# Reading the interface between a minibinder and a DUF4369 protein

The starting design is a helical minibinder of 84 residues that lays its second and third helices against a surface made mostly of loops. That surface belongs to the target, a DUF4369 domain-containing protein from Bacteroidota.

Target sequence: MKKTLAILLFTFIAAISFAQTDSIRGKQFQLKGKIINQIQLTPHCGVVAWGTVIEFQIISFSDTSYKNDSIGVIFTCPEFYKNNFFEIGATYTLKVADENQANFGWAIPNESLLSKYNLKKKLWVMKADKQQ

Starting design: SLAGFVALLKEVVAAARELIKNEPEKAAPILERTFAILAKDFQRYHKALNSKEELSEEERELKEQMIQNIEQLQELVEQALANQ

In silico complex, binder last:
């Protein structure tokens, strides 16, 4: 009885420890915006890790040092989102980070779009919610 | 070399388009195998380029062409698989 409780407690502590190692790297920001330009989707992520730049008109952005009214951000594996998730003019609430979370580089065919926005660092979407 | 690999990718993309057009029933297995081989080399060049602090103008242009051509090849593979 006491050995069973000790084993369960140990496995629970180990699970908590693994959860604590999944922190997000870099500074995080909240961004609310509308998609303003043509969306370029990518092939399926697999052997190649695909990303795409999606451009937003800013409604609100927690980085108060950013002065432009529009911004490009990187979505990784955009094909994993449900059908019709990305629509021009739709409103999204985004959590973004200023660091790539992977230990590898992403292949981003439209990465040059980021040059429009004079970003100090590329922004990576961590979570995206589409407003109905 | 990077320049040689990009040139190869362009030729393979062109050949893949012809294969899909002219021999659609054979395209999927051929293109899948070809993509697996070239994607391995792509990952090696891509990793090396991303590790550099600065790229020359030539390296930047070749990187862009490499990414765009491997994208086209993968789209053709997916097209060929969908036609099976």
């Amino acid at each position: 009885m006491k050995k069973t409780l000790a084993i369960l407690l140990f496995t629970f502590i180990a699970a908590i420890s693994f959860a604590q190692t999944d922190s997000i790297r870099g500074k995080q920001f909240q961004l609310k915006g509308k998609i303003i330009n043509q969306i370029q989707l990518t092939p399926h992520c697999g052997v190649v890790a695909w990303g795409t730049v999606i451009e937003f008109q800013i409604i609100s952005f927690s980085d108060t040092s950013y002065k432009n009214d529009s911004i490009g951000v990187i979505f990784t594996c955009p094909e994993f989102y449900k059908n019709n998730f990305f629509e021009i003019g739709a409103t999204y609430t985004l959590k973004v980070a200023d660091e790539n979370q992977a230990n590898f580089g992403w292949a981003i065919p439209n990465e040059s779009l980021l040059s429009k926005y004079n970003l100090k660092k590329k922004l990576w979407v961590m979570k995206a919610d589409k407003q109905q | 070399s990077l320049a040689g690999f990009v040139a190869l990718l362009k030729e393979v993309v062109a050949a893949a388009r012809e294969l899909i057009k002219n021999e659609p029933e054979k395209a999927a297995p051929i293109l899948e195998r070809t993509f697996a081989i070239l994607a391995k080399d792509f990952q090696r060049y891509h990793k090396a380029l991303n590790s550099k602090e600065e790229l020359s103008e030539e390296e930047r242009e070749l990187k862009e062409q490499m990414i765009q051509n491997i994208e086209q090849l993968q789209e053709l593979v997916e097209q060929a698989l969908a036609n099976q």

On the binder's helix 2, F42, Q43 and H46 face the target's V47, V48 and the stretch from G105 to A107. On helix 3, I67, I70, E71, Q74, E75 and E78 run across the target's A107, P109, W50, P43 and H44. Every structure and binding outcome here is a computed prediction, with nothing measured.

## 1. Q43R

Problem: The binder's Q43, on helix 2, hydrogen-bonds to the backbone of target V47. What happens with a longer, positively charged arginine?

Solution: The edit is computed to be strongly unfavorable. The model cannot place the binder reliably, so any reason is tentative, but arginine's charge or length may suit this valine-bearing loop poorly.

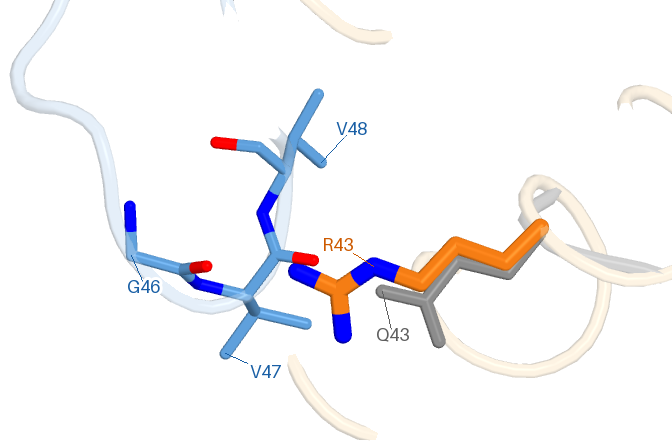
Q43R is laid onto the earlier pose near target V47 and V48, with the old side chain gray, the new one orange and target residues blue. In every panel, a dashed line is a polar contact in that particular model; the text follows the consensus of the predictions, so the two can differ.

## 2. I70F

Problem: On helix 3, the binder's I70 rests against target W50. How does an aromatic phenylalanine fare beside that tryptophan?

Solution: By the model, this variant is far less likely to bind. No dependable arrangement emerges. Aromatic rings can stack, but they need room, and this space may only accommodate something the size of isoleucine.

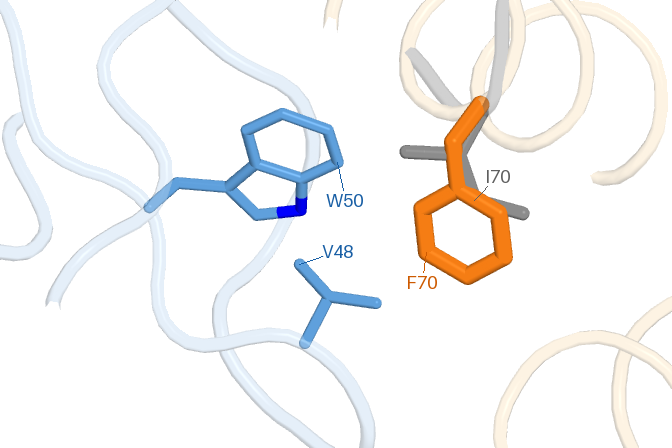
I70F is overlaid on the earlier pose beside target V48 and W50.

## 3. E78Q

Problem: The binder's E78, late in helix 3, touches target P43 and hydrogen-bonds to the backbone and side chain of H44. What follows from glutamine, similar in shape but neutral?

Solution: The computed effect is very unfavorable, and the binder's position becomes uncertain. Since the size hardly changes, the carboxylate's charge or its ability to accept hydrogen bonds probably matters.

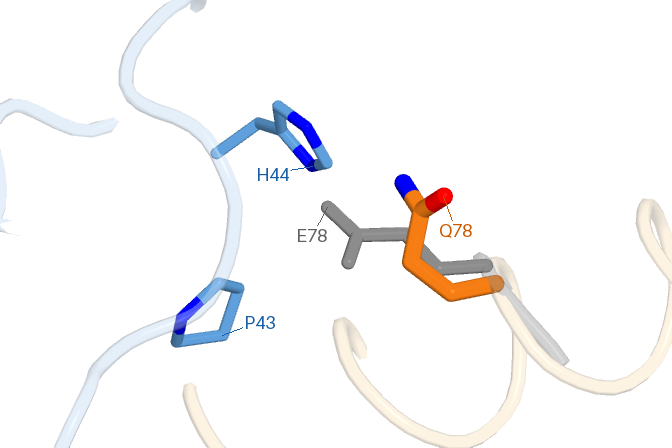
E78Q is set on the earlier pose with target P43 and H44.

## 4. H46Y

Problem: On helix 2, the binder's H46 lies along target G105, W106 and A107. What does the larger ring of tyrosine do here?

Solution: The model finds binding much less likely and offers no trustworthy pose. Tyrosine may be too long to lie against this loop as histidine does.

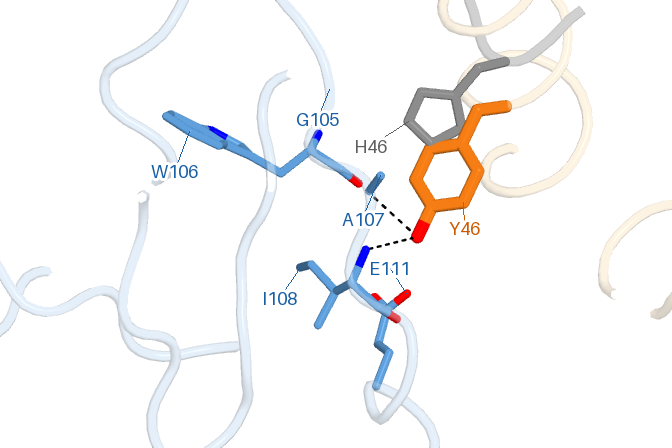
H46Y is shown with target G105, W106, A107, I108 and E111.

## 5. F42L

Problem: The binder's F42, on helix 2, covers target V48 and A107. How does leucine, also hydrophobic but smaller, compare?

Solution: Leucine is computed to be highly unfavorable. Its contacts cannot be read with confidence, but this nonpolar patch may need the reach and flat face of a phenyl ring.

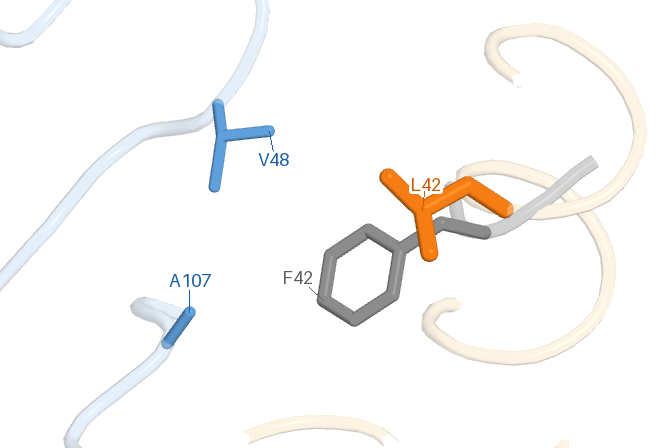
F42L is superimposed on the earlier pose at target V48 and A107.

## 6. E78Y

Problem: The binder's E78 sits against target P43 and hydrogen-bonds to H44. What if tyrosine offers them a ring and a hydroxyl?

Solution: Binding becomes far less likely by the model, which settles on no clear placement. As with glutamine, losing the carboxylate is a plausible cause.

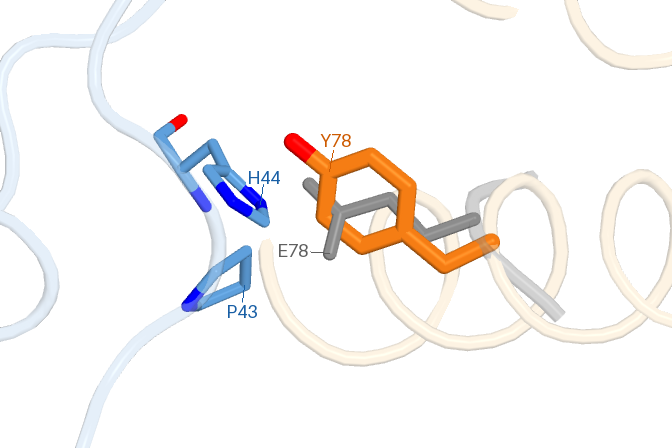
E78Y is laid onto the earlier pose beside target P43 and H44.

## 7. F42W

Problem: Suppose the binder's F42, over target V48 and A107, becomes tryptophan. What does a broader aromatic surface bring?

Solution: This edit is computed to be strongly unfavorable, leaving the complex poorly defined. With smaller and larger replacements both disfavored, the site seems to select for phenylalanine's shape.

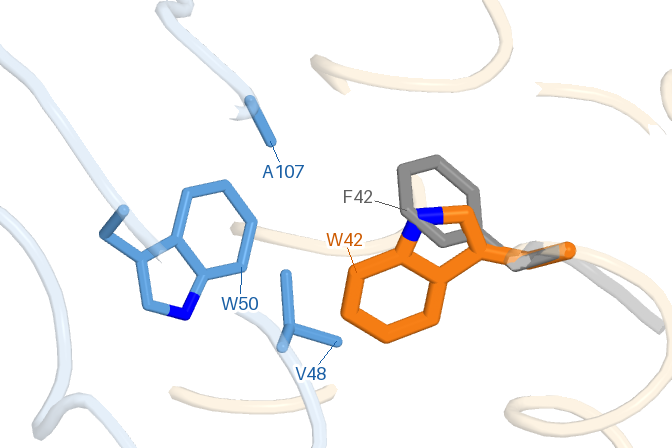
F42W is overlaid on the earlier pose among target V48, W50 and A107.

## 8. E71I

Problem: In the middle of helix 3, the binder's E71 meets target P43, W50 and P109. How does isoleucine fare among these largely nonpolar neighbors?

Solution: The variant is much less likely to bind, by the model, and has no reliable pose. Isoleucine branches close to the backbone, which may put bulk where the helix has little clearance.

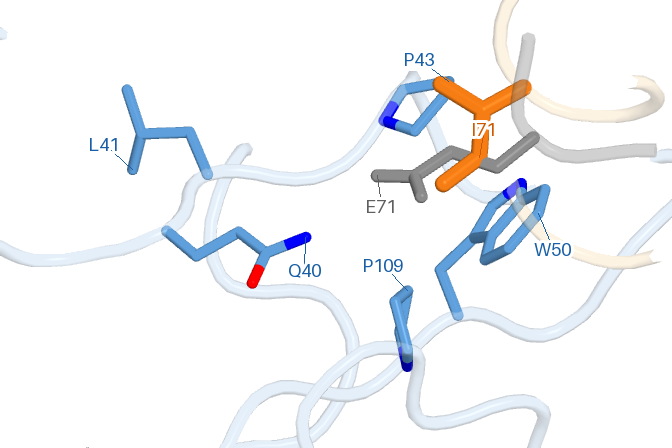
E71I appears with target residues including P43, W50 and P109.

## 9. E71S

Problem: The same binder residue, E71, against target P43, W50 and P109, now becomes a small, polar serine. What is the effect?

Solution: Serine is computed to be strongly favorable, and this variant replaces the start as the best design so far. S71 touches only W50. Elsewhere, binder E64 gains a hydrogen bond to target S112, and binder Q68 to the backbone of target P109. A short side chain probably lets the helix settle so that its neighbors reach the target.

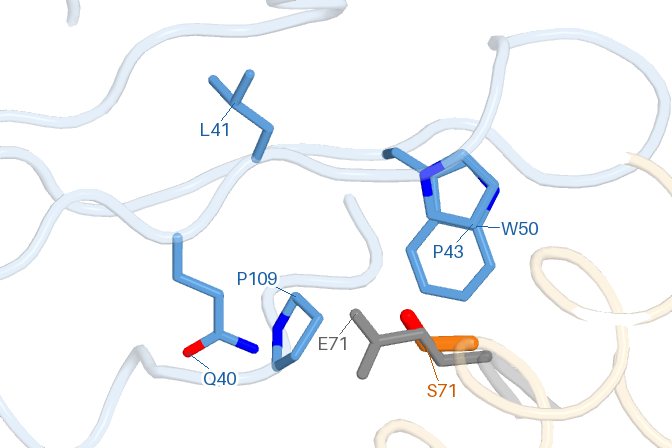
E71S appears with target residues including P43, W50 and P109.

## 10. S71A

Problem: The binder's S71 leans on target W50. What happens when alanine removes its hydroxyl?

Solution: By the model, binding is more likely, so A71 is carried forward. Alanine touches target P43 as well as W50. Its methyl group plausibly suits these rings while staying small, and alanine also favors helix formation.

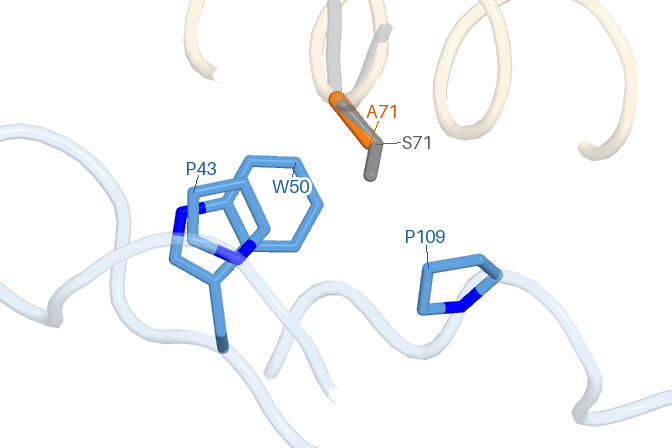
S71A is shown among target P43, W50 and P109.

## 11. E78Y

Problem: With A71 in place, the binder's E78 contacts target P43 and H44 and hydrogen-bonds to the latter's backbone and side chain. How does tyrosine fare in this setting?

Solution: It is again computed to be very unfavorable. Y78 rests on H44, without the hydrogen bonds or the P43 contact. This supports the idea that glutamate's polar interactions are what count here.

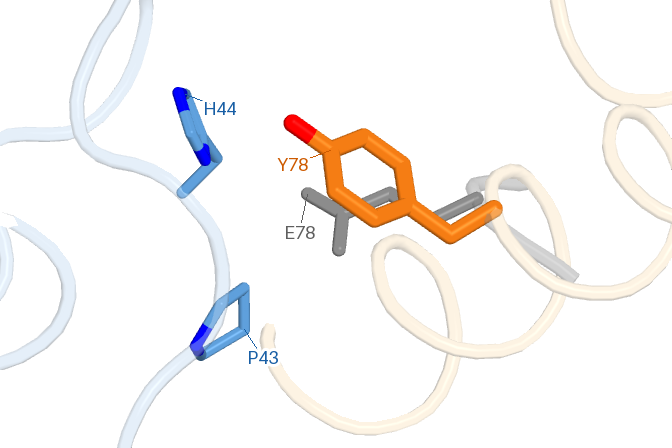
E78Y is shown beside target P43 and H44.

## 12. I67E

Problem: On helix 3, the binder's I67 nestles against target A107, I108 and P109. What does a charged glutamate do there?

Solution: The model rates binding far less likely and cannot position the binder convincingly. Burying a carboxylate on this nonpolar stretch would probably strip away its water without supplying a partner.

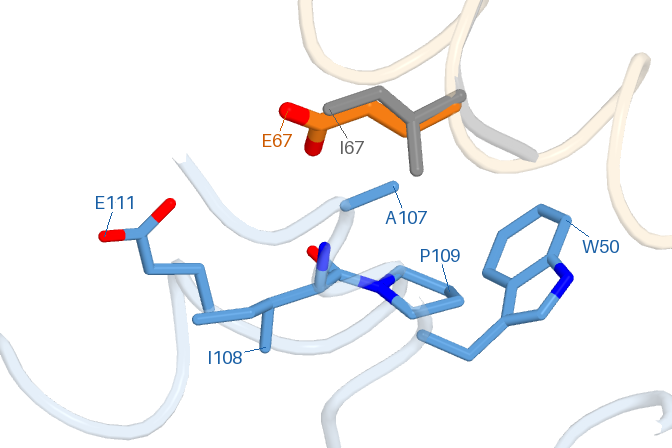
I67E is set on the earlier pose near target A107, I108 and P109.

## 13. E64F

Problem: Early in helix 3, the binder's E64 hydrogen-bonds to target S112. What comes of exchanging it for phenylalanine?

Solution: The exchange is computed to be highly unfavorable. F64 loses the hydrogen bond and only grazes target P109. Binder A39 picks up target V47, but binder I67, Q68 and A71 lose their packing against target A107, P109 and P43, respectively. The binder appears to shift once this polar anchor is replaced.

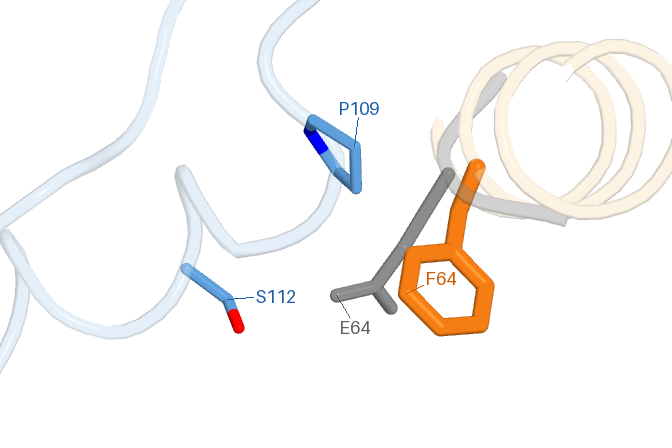
E64F is drawn with target P109 and S112.

## 14. F35V

Problem: The binder's F35, on helix 2, makes only glancing contact with target V47 and V48. What if it shrinks to valine?

Solution: By the model, the variant is far less likely to bind, and its placement is uncertain. Such light contacts do not explain the result. F35 may support the binder's own fold, and valine is a relatively poor helix former.

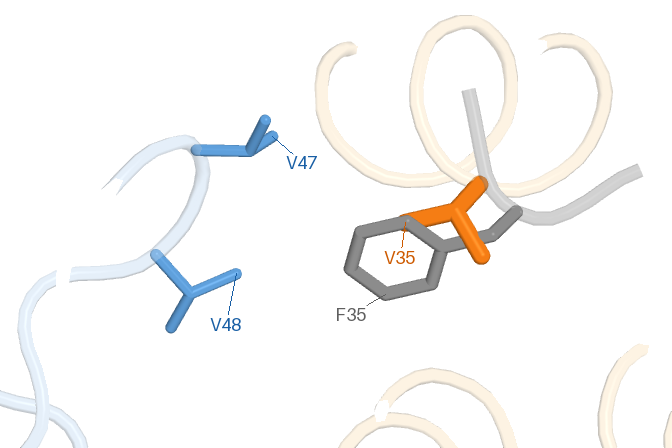
F35V is shown near target V47 and V48.

## 15. Q74H

Problem: On helix 3, the binder's Q74 lies against target P43 and W50, hydrogen-bonding to W50 and the backbone of H44. How does histidine compare?

Solution: Histidine is computed to be unfavorable. It keeps the P43 contact and the hydrogen bond to W50, but loses the bond to H44 and the packing against W50. Binder A71 also parts from P43. A rigid ring probably cannot bridge these partners as glutamine's amide does.

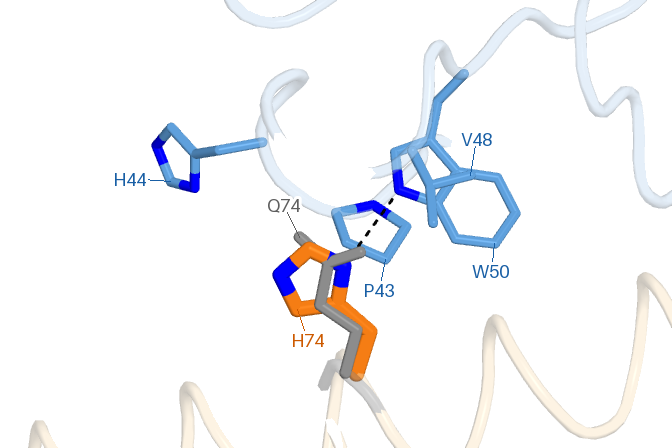
Q74H is drawn among target P43, H44, V48 and W50.

## 16. Q43M

Problem: The binder's Q43 hydrogen-bonds to the backbone of target V47. What happens with methionine, similar in length but nonpolar?

Solution: The computed effect is about neutral, and the best design so far keeps Q43. M43 merely brushes V47, so the hydrogen bond seems dispensable here. Arginine's earlier penalty may therefore reflect its charge or size, although that edit was made in the starting design.

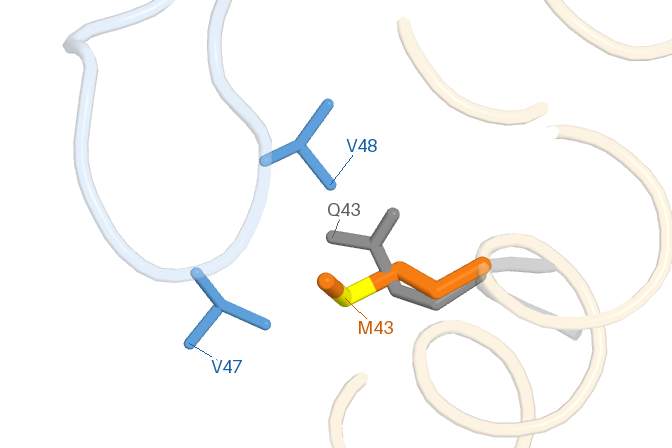
Q43M appears beside target V47 and V48.

## 17. E75F

Problem: The binder's E75, on helix 3, touches target P43. What does phenylalanine do in its place?

Solution: The variant is more likely to bind, by the model, and becomes the best design so far. F75 spreads over target T42 as well as P43. Aromatic rings often pair well with proline, and the wider nonpolar contact probably explains the gain.

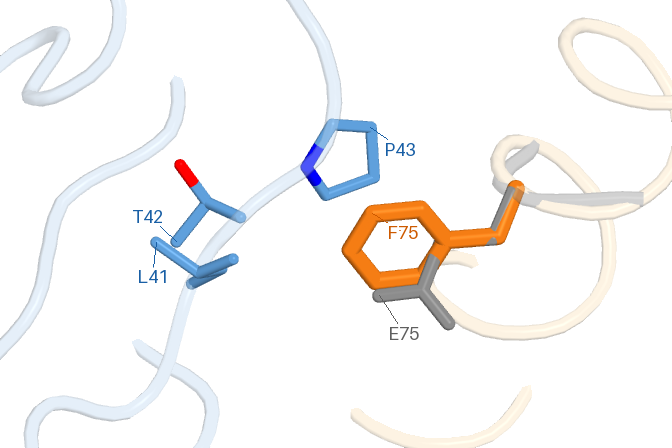
E75F is shown with target L41, T42 and P43.

## 18. F75Q

Problem: The binder's F75 now covers target T42 and P43. How does a neutral, polar glutamine compare?

Solution: Glutamine is computed to be unfavorable, so F75 stays. Q75 reaches only P43, suggesting that phenylalanine's advantage comes from its ring and goes beyond removing a charge.

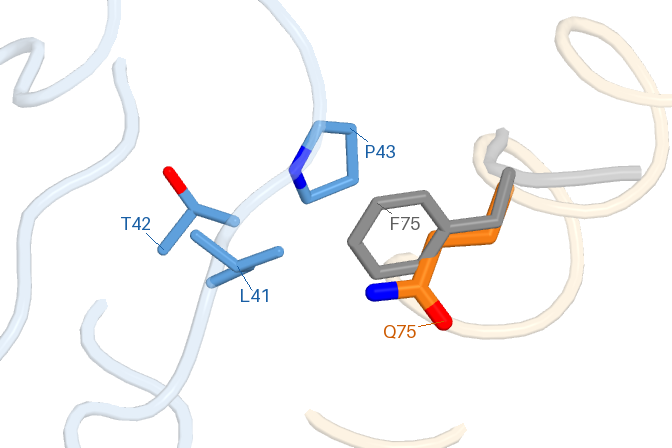
F75Q is shown with target L41, T42 and P43.

## 19. Q74Y

Problem: The binder's Q74 touches target P43 and W50 and links W50 to the H44 backbone through hydrogen bonds. What follows from tyrosine here?

Solution: The model makes binding less likely, and Q74 is retained. Y74 keeps only the P43 contact, while binder E78 loses its hold on P43 and its hydrogen bonds to H44. The bulky ring seems to disturb its neighbor one helical turn away.

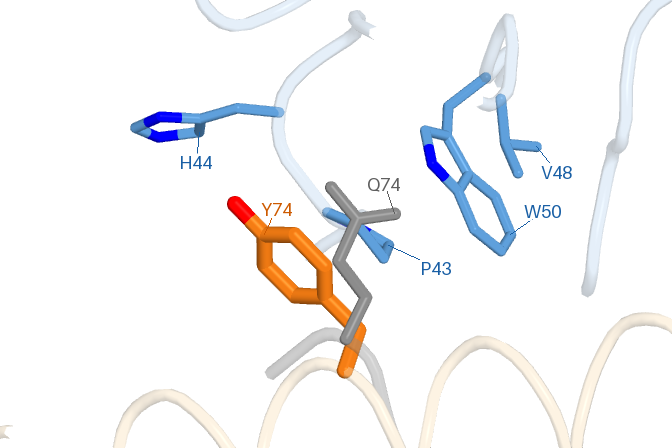
Q74Y is drawn among target P43, H44, V48 and W50.

## What the target wants from a binder

The best design overall is variant 17, which differs from the start by E71A and E75F. By the model it is far more likely to bind than the starting design, and its interface is predicted with confidence.

Final design: SLAGFVALLKEVVAAARELIKNEPEKAAPILERTFAILAKDFQRYHKALNSKEELSEEERELKEQMIQNIAQLQFLVEQALANQ

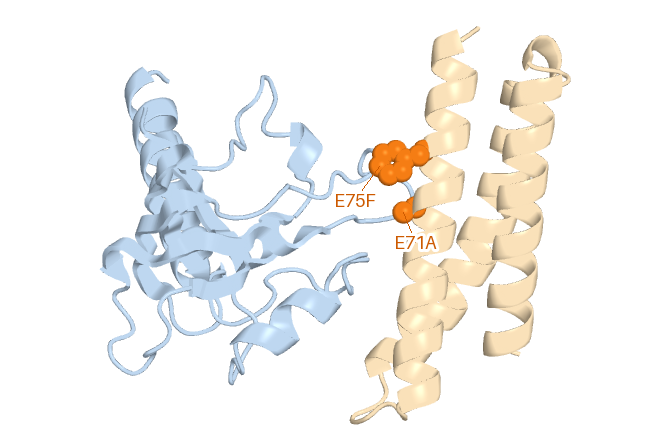
The whole final complex is shown with the target pale blue, the binder pale orange and the side chains that differ from the start as orange spheres.

The predictions favor a small residue at binder position 71, facing target P43 and W50, with alanine the best of those tried. One turn along, at 75, they favor phenylalanine over target T42 and P43. Neighboring positions can thus share a target residue and still call for very different sizes.

Around these, the model prefers specific polar partners on the binder: E78 for target H44, Q74 between target W50 and the H44 backbone, and E64 for target S112. Binder Q68 also hydrogen-bonds to the backbone of target P109, though no variant tests it. For packing, the predictions favor binder F42 on target V48 and A107, H46 along G105 to A107, I67 on A107 to P109, and I70 on W50. They also favor keeping binder F35 despite its light contact, while position 43 accepts glutamine or methionine.

The choices predicted to work against a binder are glutamate or isoleucine at 71, a charged glutamate at 67, arginine at 43, bulkier rings at 46, 70 or 74, a change of size at 42, and giving up the glutamates at 64 and 78.